# Nanobody design against a Methylosinus copper-binding protein

The target is a plastocyanin/azurin family copper-binding protein from Methylosinus.

Target sequence: MALSFGPSVAAEVRIENFAFTPAHLTVKAGDTIVFVNRDQAPHSIIGAMGKEEIFHSPEQMDEDESFRVTLPRPGEVSFRCGLHSHMSGTISVIP

Starting nanobody (VHH), numbered sequentially along the chain: QVQLVESGGGLVQAGGSLRLSCAASGFAISDYVVHWYRQAPGKEREWVAAIPPDGDYTHYADSVKGRFTISRDNAKNTVYLQMNSLKPEDTAVYYCNVVLKLSDGRAEQYWGQGTQVTVSS

Structure prediction before any mutation:
Amino acid sequence: MALSFGPSVAAEVRIENFAFTPAHLTVKAGDTIVFVNRDQAPHSIIGAMGKEEIFHSPEQMDEDESFRVTLPRPGEVSFRCGLHSHMSGTISVIP
Amino acid sequence: QVQLVESGGGLVQAGGSLRLSCAASGFAISDYVVHWYRQAPGKEREWVAAIPPDGDYTHYADSVKGRFTISRDNAKNTVYLQMNSLKPEDTAVYYCNVVLKLSDGRAEQYWGQGTQVTVSS
């Protein structure tokens, strides 16, 4: 049986009741994070390092839809919902 | 006190149109995302449409895209749902909803009492 190397899912961030859980997380460079919308209302995920946008989900993630992102560079990532701008969080990416 | 009052529901034949209103008091709708939801008998409530504070970026459930249009009138503190090409499957109680951020950082949802829409075949 051949083993394959692929990105592992290091963390899941749930979107529920208009909040990210967890809102703050630490991952290693190269890890994959999965955002899953558990609200009936749609959400989107926009991530940035400083002023540089580094990922943008579809603009309308419906209930139970997910968005995967792989973060290859160390640094601090901020993320937010594009619809509900008060919903935000951070990812610390370590080497 | 935060209050949402829906109106404009009624009985309509398939293919017809209705416009629902959601009149808000106790907060300014210009500051918040306003949602429409609906609940058919024996079903869970489902999300229908949203209009964010910017007013120009409206979002819809797949089942209503192209038939429903959400809009707002900030001067009247009111959100509308224009429903065209109505189908029997659109029969439900329609609710408007807002999520307000409290001073302690928690989110609180507010709901109206709903307005009945019945689409006959």
């Amino acid at each position: 049986m051949a083993l394959s190397f692929g990105p592992s899912v290091a963390a899941e961030v749930r979107i529920e009741n208009f909040a990210f859980t967890p809102a703050h997380l630490t991952v290693k460079a190269g890890d994959t994070i999965v955002f899953v919308n558990r609200d009936q209302a749609p959400h989107s995920i926009i991530g940035a390092m400083g002023k540089e946008e580094i990922f943008h989900s579809p603009e309308q993630m419906d209930e139970d839809e997910s968005f995967r992102v792989t973060l290859p560079r160390p640094g601090e990532v901020s993320f937010r919902c594009g619809l509900h701008s008060h919903m935000s969080g951070t990812i610390s990416v370590i080497p | 006190q935060v209050q949402l009052v829906e109106s404009g529901g009624g009985l309509v034949q398939a293919g017809g149109s209705l416009r629902l209103s959601c009149a808000a008091s106790g907060f300014a709708i210009s500051d918040y995302v306003v949602h429409w939801y609906r609940q058919a008998p024996g079903k869970e409530r489902e999300w229908v449409a949203a209009i964010p504070p910017d007013g120009d970026y409206t979002h819809y459930a797949d089942s209503v895209k192209g038939r429903f249009t959400i809009s707002r009138d900030n001067a009247k503190n009111t959100v509308y749902l224009q429903m065209n090409s109505l189908k029997p499957e659109d029969t439900a109680v329609y609710y408007c909803n807002v999520v307000l951020k409290l001073s302690d950082g928690r989110a609180e949802q507010y709901w109206g009492q709903g307005t009945q829409v019945t689409v006959s075949s």

All structures and binding outcomes here are computed predictions, and none has been tested by experiment.

## CDR1 and CDR2 at target Leu83 and His84

The first variant, H35Y+P52A+H59I, is expected to be a much weaker binder than the starting design. In that design, the nanobody's His35 (CDR1) hydrogen-bonds to target His84, while in CDR2 His59 packs against target Leu83 and Pro52 just grazes it. The variant has no reliable modeled pose, and the loss cannot be assigned to any one replacement.

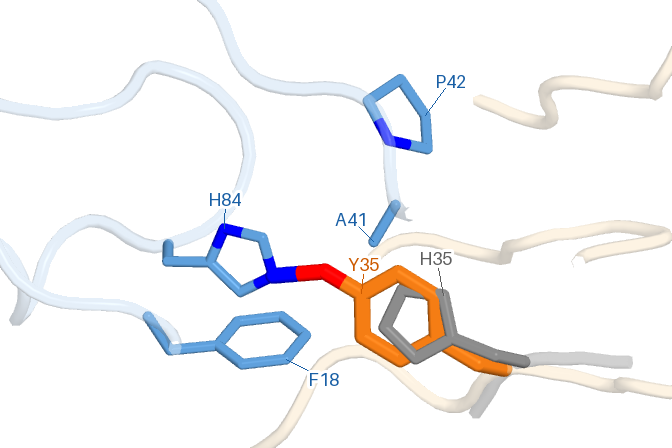
H35Y near target Phe18, Ala41, Pro42 and His84, with the old side chain gray, the new one orange and target residues blue. Each close-up shows one of several predicted models, with close polar atoms joined by dashes; only those that persist from model to model count as bonds in the text.

With P52Y alone, the prediction is a far weaker binder. Proline only brushes target Leu83, yet with tyrosine the complex cannot be placed with confidence. The large ring may not fit, or CDR2 may rely on proline's restricted backbone.

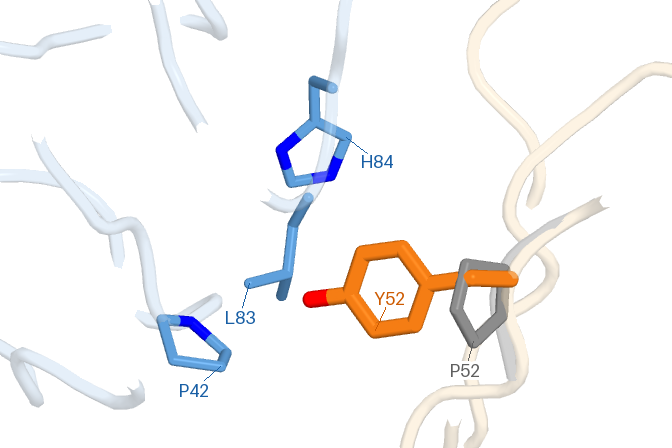
P52Y overlaid on the earlier pose, near target Pro42, Leu83 and His84.

V33I+A107L is expected to bind much more weakly. Val33 in CDR1 rests against target His84, whereas Ala107 in CDR3 has no lasting contact. Both replacements add hydrophobic bulk, so crowding is plausible, but no dependable pose emerges to show it.

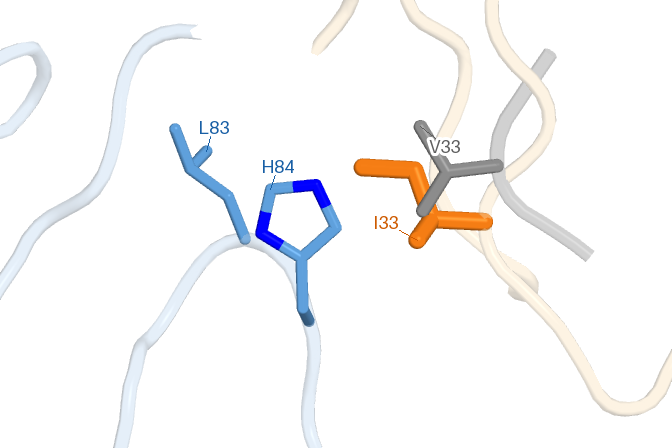
V33I beside target Leu83 and His84.

H35R is also expected to be a far weaker binder. It changes only the nanobody's hydrogen-bond partner for target His84, and the binding mode becomes uncertain. Arginine can donate hydrogen bonds, but its length and charge probably suit this spot less well than a compact imidazole.

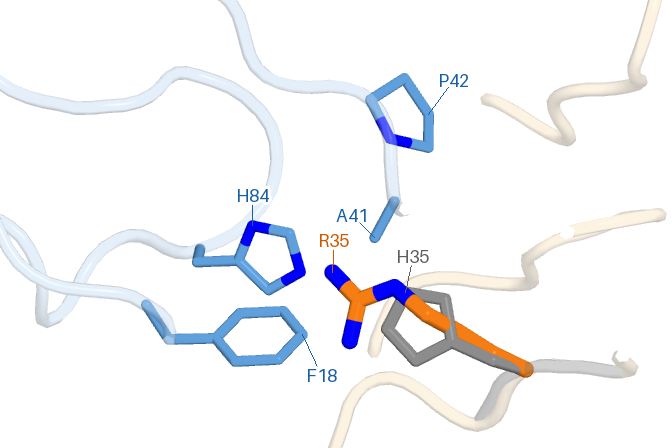
H35R overlaid on the earlier pose, near target Phe18, Pro42 and His84.

For H35W+P52F+K101Y, predicted binding falls sharply. Large aromatics replace the residues that meet target His84 and Leu83, along with Lys101 in CDR3, which packs on target His86. No convincing pose remains to separate their effects, and the starting design stays the current lead.

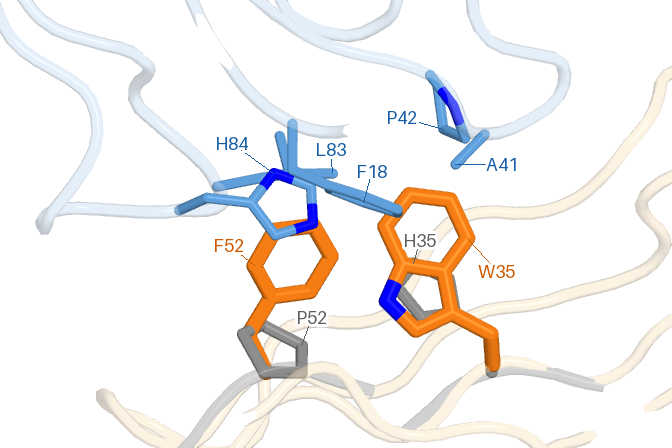
H35W+P52F overlaid on the earlier pose, near target Phe18, Pro42, Leu83 and His84.

## The CDRs at target Glu59, Leu83 and Phe18

Y57K is expected to be a stronger binder. Tyr57 in CDR2 makes no steady contact with the target, whereas lysine forms a salt bridge with target Glu59. Placing a flexible, positive side chain near that carboxylate probably explains the gain. This variant becomes the current lead.

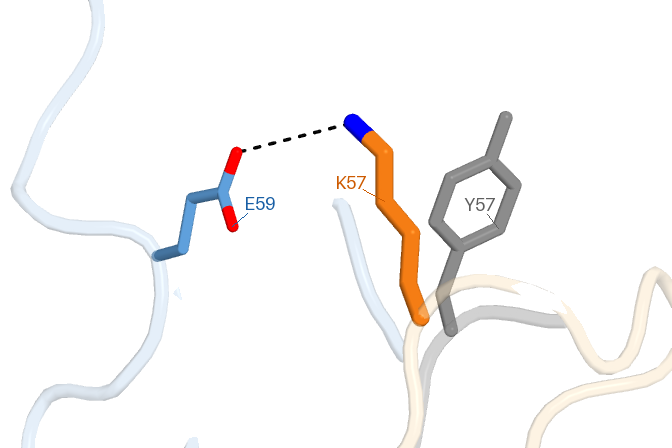
Y57K beside target Glu59.

Adding H59Q gives what is expected to be a much weaker binder. In the current lead, the nanobody's His59 lies against both Glu59 and Leu83 of the target, and with glutamine no trustworthy pose is found. The flexible amide keeps some polarity but may be a poor substitute for the flat ring.

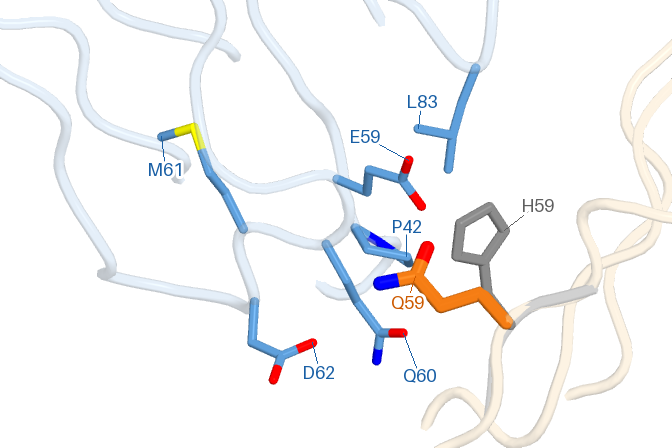
H59Q overlaid on the earlier pose, near target Glu59, Gln60 and Leu83.

Q109N lowers predicted binding steeply. Gln109 in CDR3 packs on target Phe18, and in the starting design it also hydrogen-bonds to target Asn17. Asparagine has the same amide on a chain one carbon shorter, yet the pose becomes unreliable, which suggests that reach matters here.

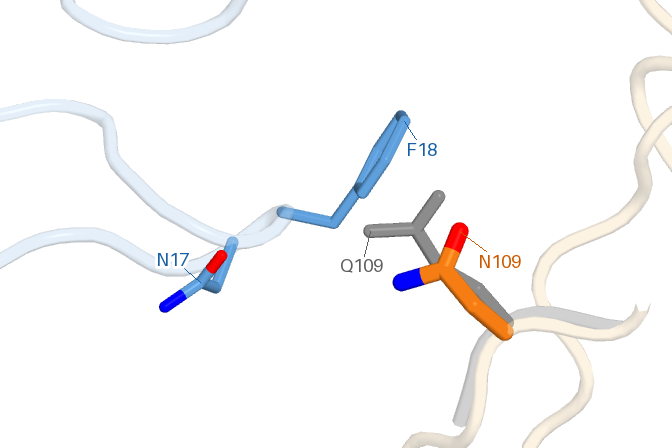
Q109N overlaid on the earlier pose, near target Asn17 and Phe18.

The variant V33L+H59Y+K101R is expected to be far weaker than the current lead. The original side chains pack on target His84, on Glu59 and Leu83, and on His86, respectively. Each replacement is chemically related but larger, and together they leave the complex without a well-defined arrangement.

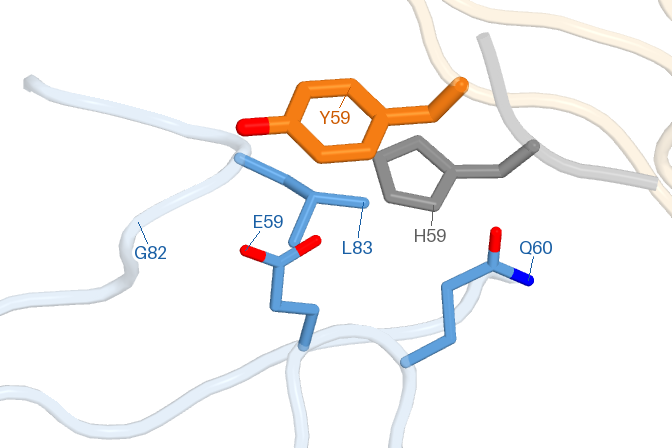
H59Y near target Glu59, Gln60, Gly82 and Leu83.

## Target Phe18 and the Leu83–His86 loop

A much weaker binder is expected from V99N. Val99 in CDR3 packs against the ring of target Phe18, and with asparagine the nanobody cannot be positioned reliably. A polar amide is probably a poorer partner for this hydrophobic surface.

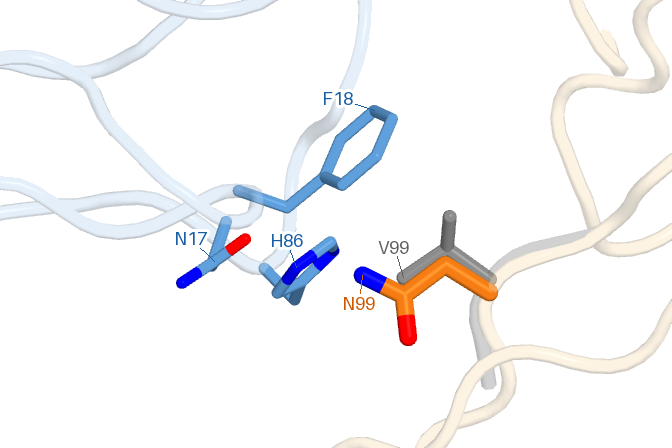
V99N overlaid on the earlier pose, near target Asn17, Phe18 and His86.

V33N+V99F+K101Y is likewise predicted to bind far more weakly. It alters the side chains that rest on target His84, Phe18 and His86, and yields no credible pose. Phenylalanine keeps position 99 hydrophobic and may simply be too big, but either other replacement could be responsible.

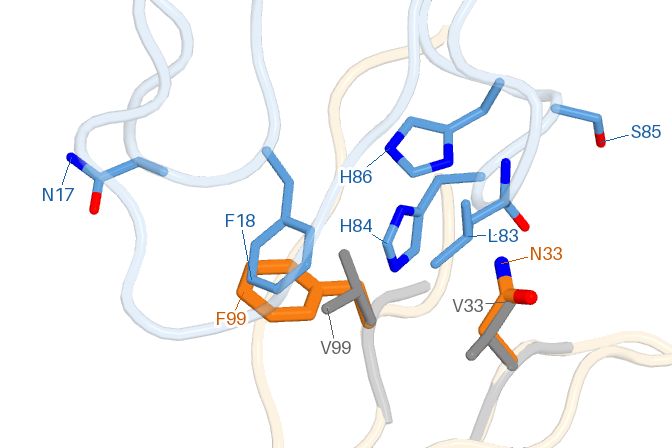
V33N+V99F overlaid on the earlier pose, near target Phe18, Leu83, His84 and His86.

With V33T+K101E, the design is expected to be a stronger binder. Val33 packed on target His84, whereas threonine, similar in shape but carrying a hydroxyl, hydrogen-bonds to the backbone of target Leu83. Glu101 packs on target His86 as lysine did, despite the reversed charge, and the nanobody's Ala107 now joins it there. The new hydrogen bond is a plausible contributor, though neither replacement is tested alone. Both pass into the current lead.

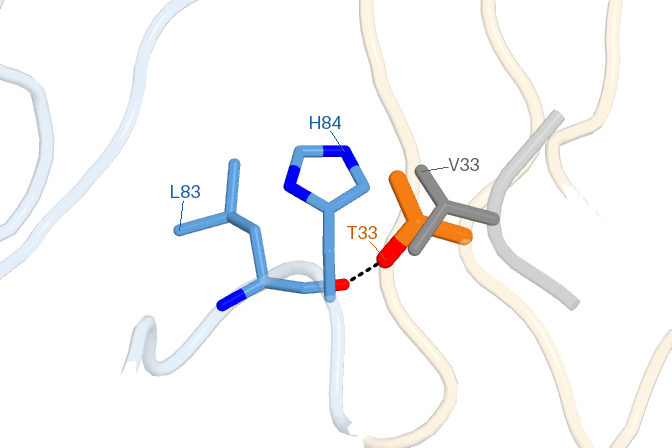
V33T beside target Leu83 and His84.

I29V+Y32E+V99P is expected to be a stronger binder than that lead. In CDR1, position 29 has no steady target contact before or after, and Glu32 just reaches target Ser85, where tyrosine had no lasting contact. Val99 touched target Phe18 and His86, while proline keeps only Phe18. The nanobody's Thr33 also gains packing against target His84. Proline may stiffen CDR3 while preserving a nonpolar contact, but these small shifts do not clearly explain the gain. All three replacements carry forward.

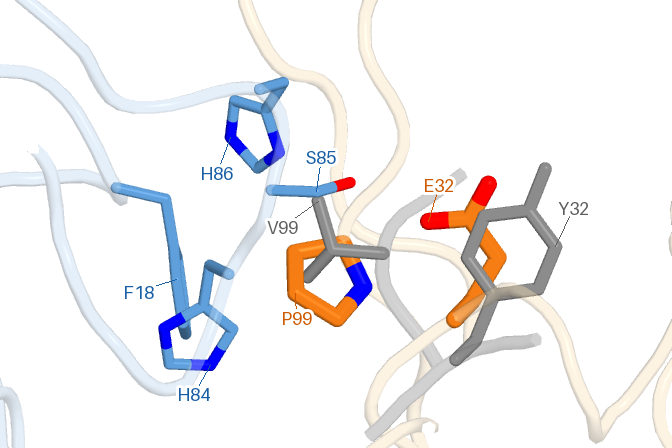
V99P+Y32E near target Phe18, His84, Ser85 and His86.

Next, P99N is expected to give a weaker binder. Asparagine retains proline's contact with target Phe18 and adds both packing and a hydrogen bond to target His86, so added contacts do not guarantee a better prediction. Since asparagine also fares worse than valine here, the cost of burying a polar group against Phe18 is a likely reason. Pro99 stays.

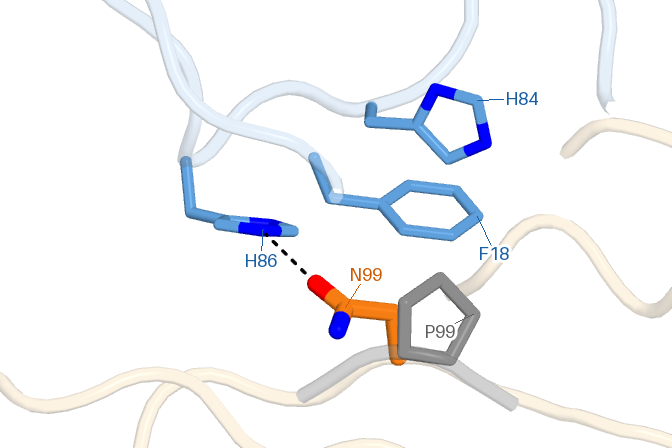
P99N near target Phe18, His84 and His86.

H35L+H59N is expected to be a much weaker binder. Leucine cannot make His35's hydrogen bond to target His84, and asparagine lacks the ring that His59 lays against target Glu59 and Leu83. The pose is no longer dependable, as in every earlier variant that replaces either nanobody histidine.

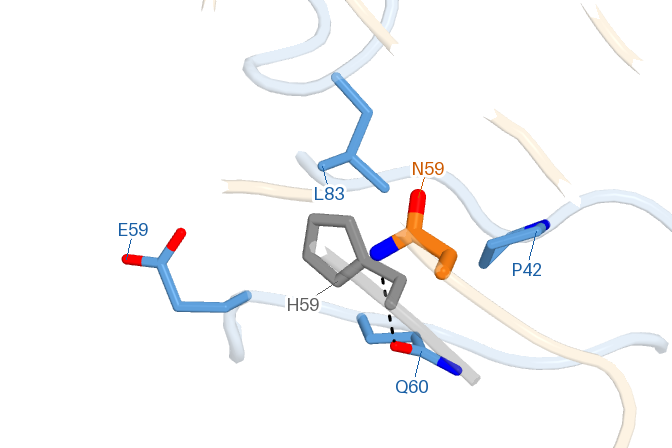
H59N near target Pro42, Glu59, Gln60 and Leu83.

E101L+A107Q is expected to bind about as well as the current lead. Leu101 packs on target His86 just as glutamate does, suggesting that charge is not essential there. Position 107 trades alanine's contact with target His86 for glutamine's with Phe18, and the nanobody's Gln109 regains its hydrogen bond to target Asn17. The rearrangement brings no net advantage, and the pair is not kept.

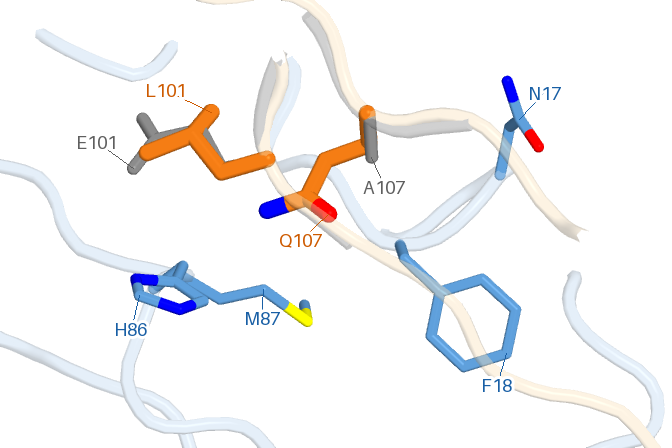
A107Q+E101L near target Asn17, Phe18, His86 and Met87.

## The whole interface

The best design overall carries I29V+Y32E+V33T+Y57K+V99P+K101E. It has a confidently modeled interface and is expected to be a much stronger binder than the starting nanobody.

Final sequence: QVQLVESGGGLVQAGGSLRLSCAASGFAVSDETVHWYRQAPGKEREWVAAIPPDGDKTHYADSVKGRFTISRDNAKNTVYLQMNSLKPEDTAVYYCNVPLELSDGRAEQYWGQGTQVTVSS

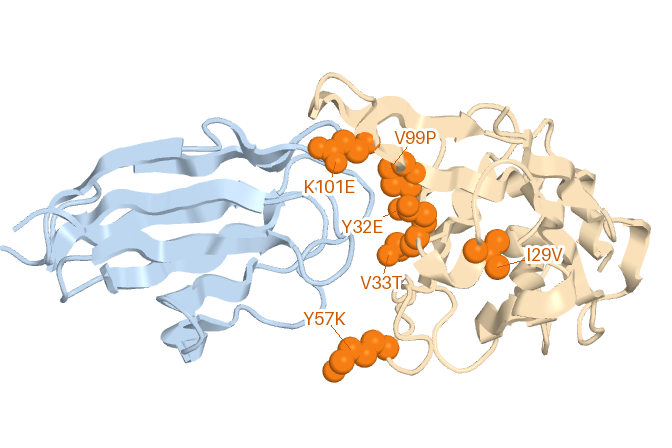
The final complex, with the target pale blue, the nanobody pale orange and side chains that differ from the start as orange spheres.

The predictions favor compact side chains against the target's Leu83–His86 loop. The nanobody's His35 hydrogen-bonds to target His84, His59 packs on target Glu59 and Leu83, and Pro52 is best left in place. Position 33 suits threonine, which reaches the Leu83 backbone and packs on His84, although its benefit is seen only in combination.

At target Phe18, the models prefer a small nonpolar residue at nanobody position 99, such as proline or valine, and glutamine over asparagine at 109. Position 101, on target His86, accommodates lysine, glutamate or leucine in the contexts tried. Lysine is favored at 57, though its salt bridge to target Glu59 is not among the final model's steady contacts.

The framework contributes too: Trp47 packs on target Gln40, Ala41 and Pro42, while Arg45 and Tyr60 make backbone hydrogen bonds with target Gln40 and Gln60, respectively. The nanobody's Asp62 remains near the like-charged target Asp62. None of these framework positions is varied.

The predictions argue against replacing either nanobody histidine, putting asparagine at 99 or 109, or introducing tyrosine at 52. Extra bulk at 33, 99 and 101 also looks unfavorable, though that evidence comes only from combined replacements.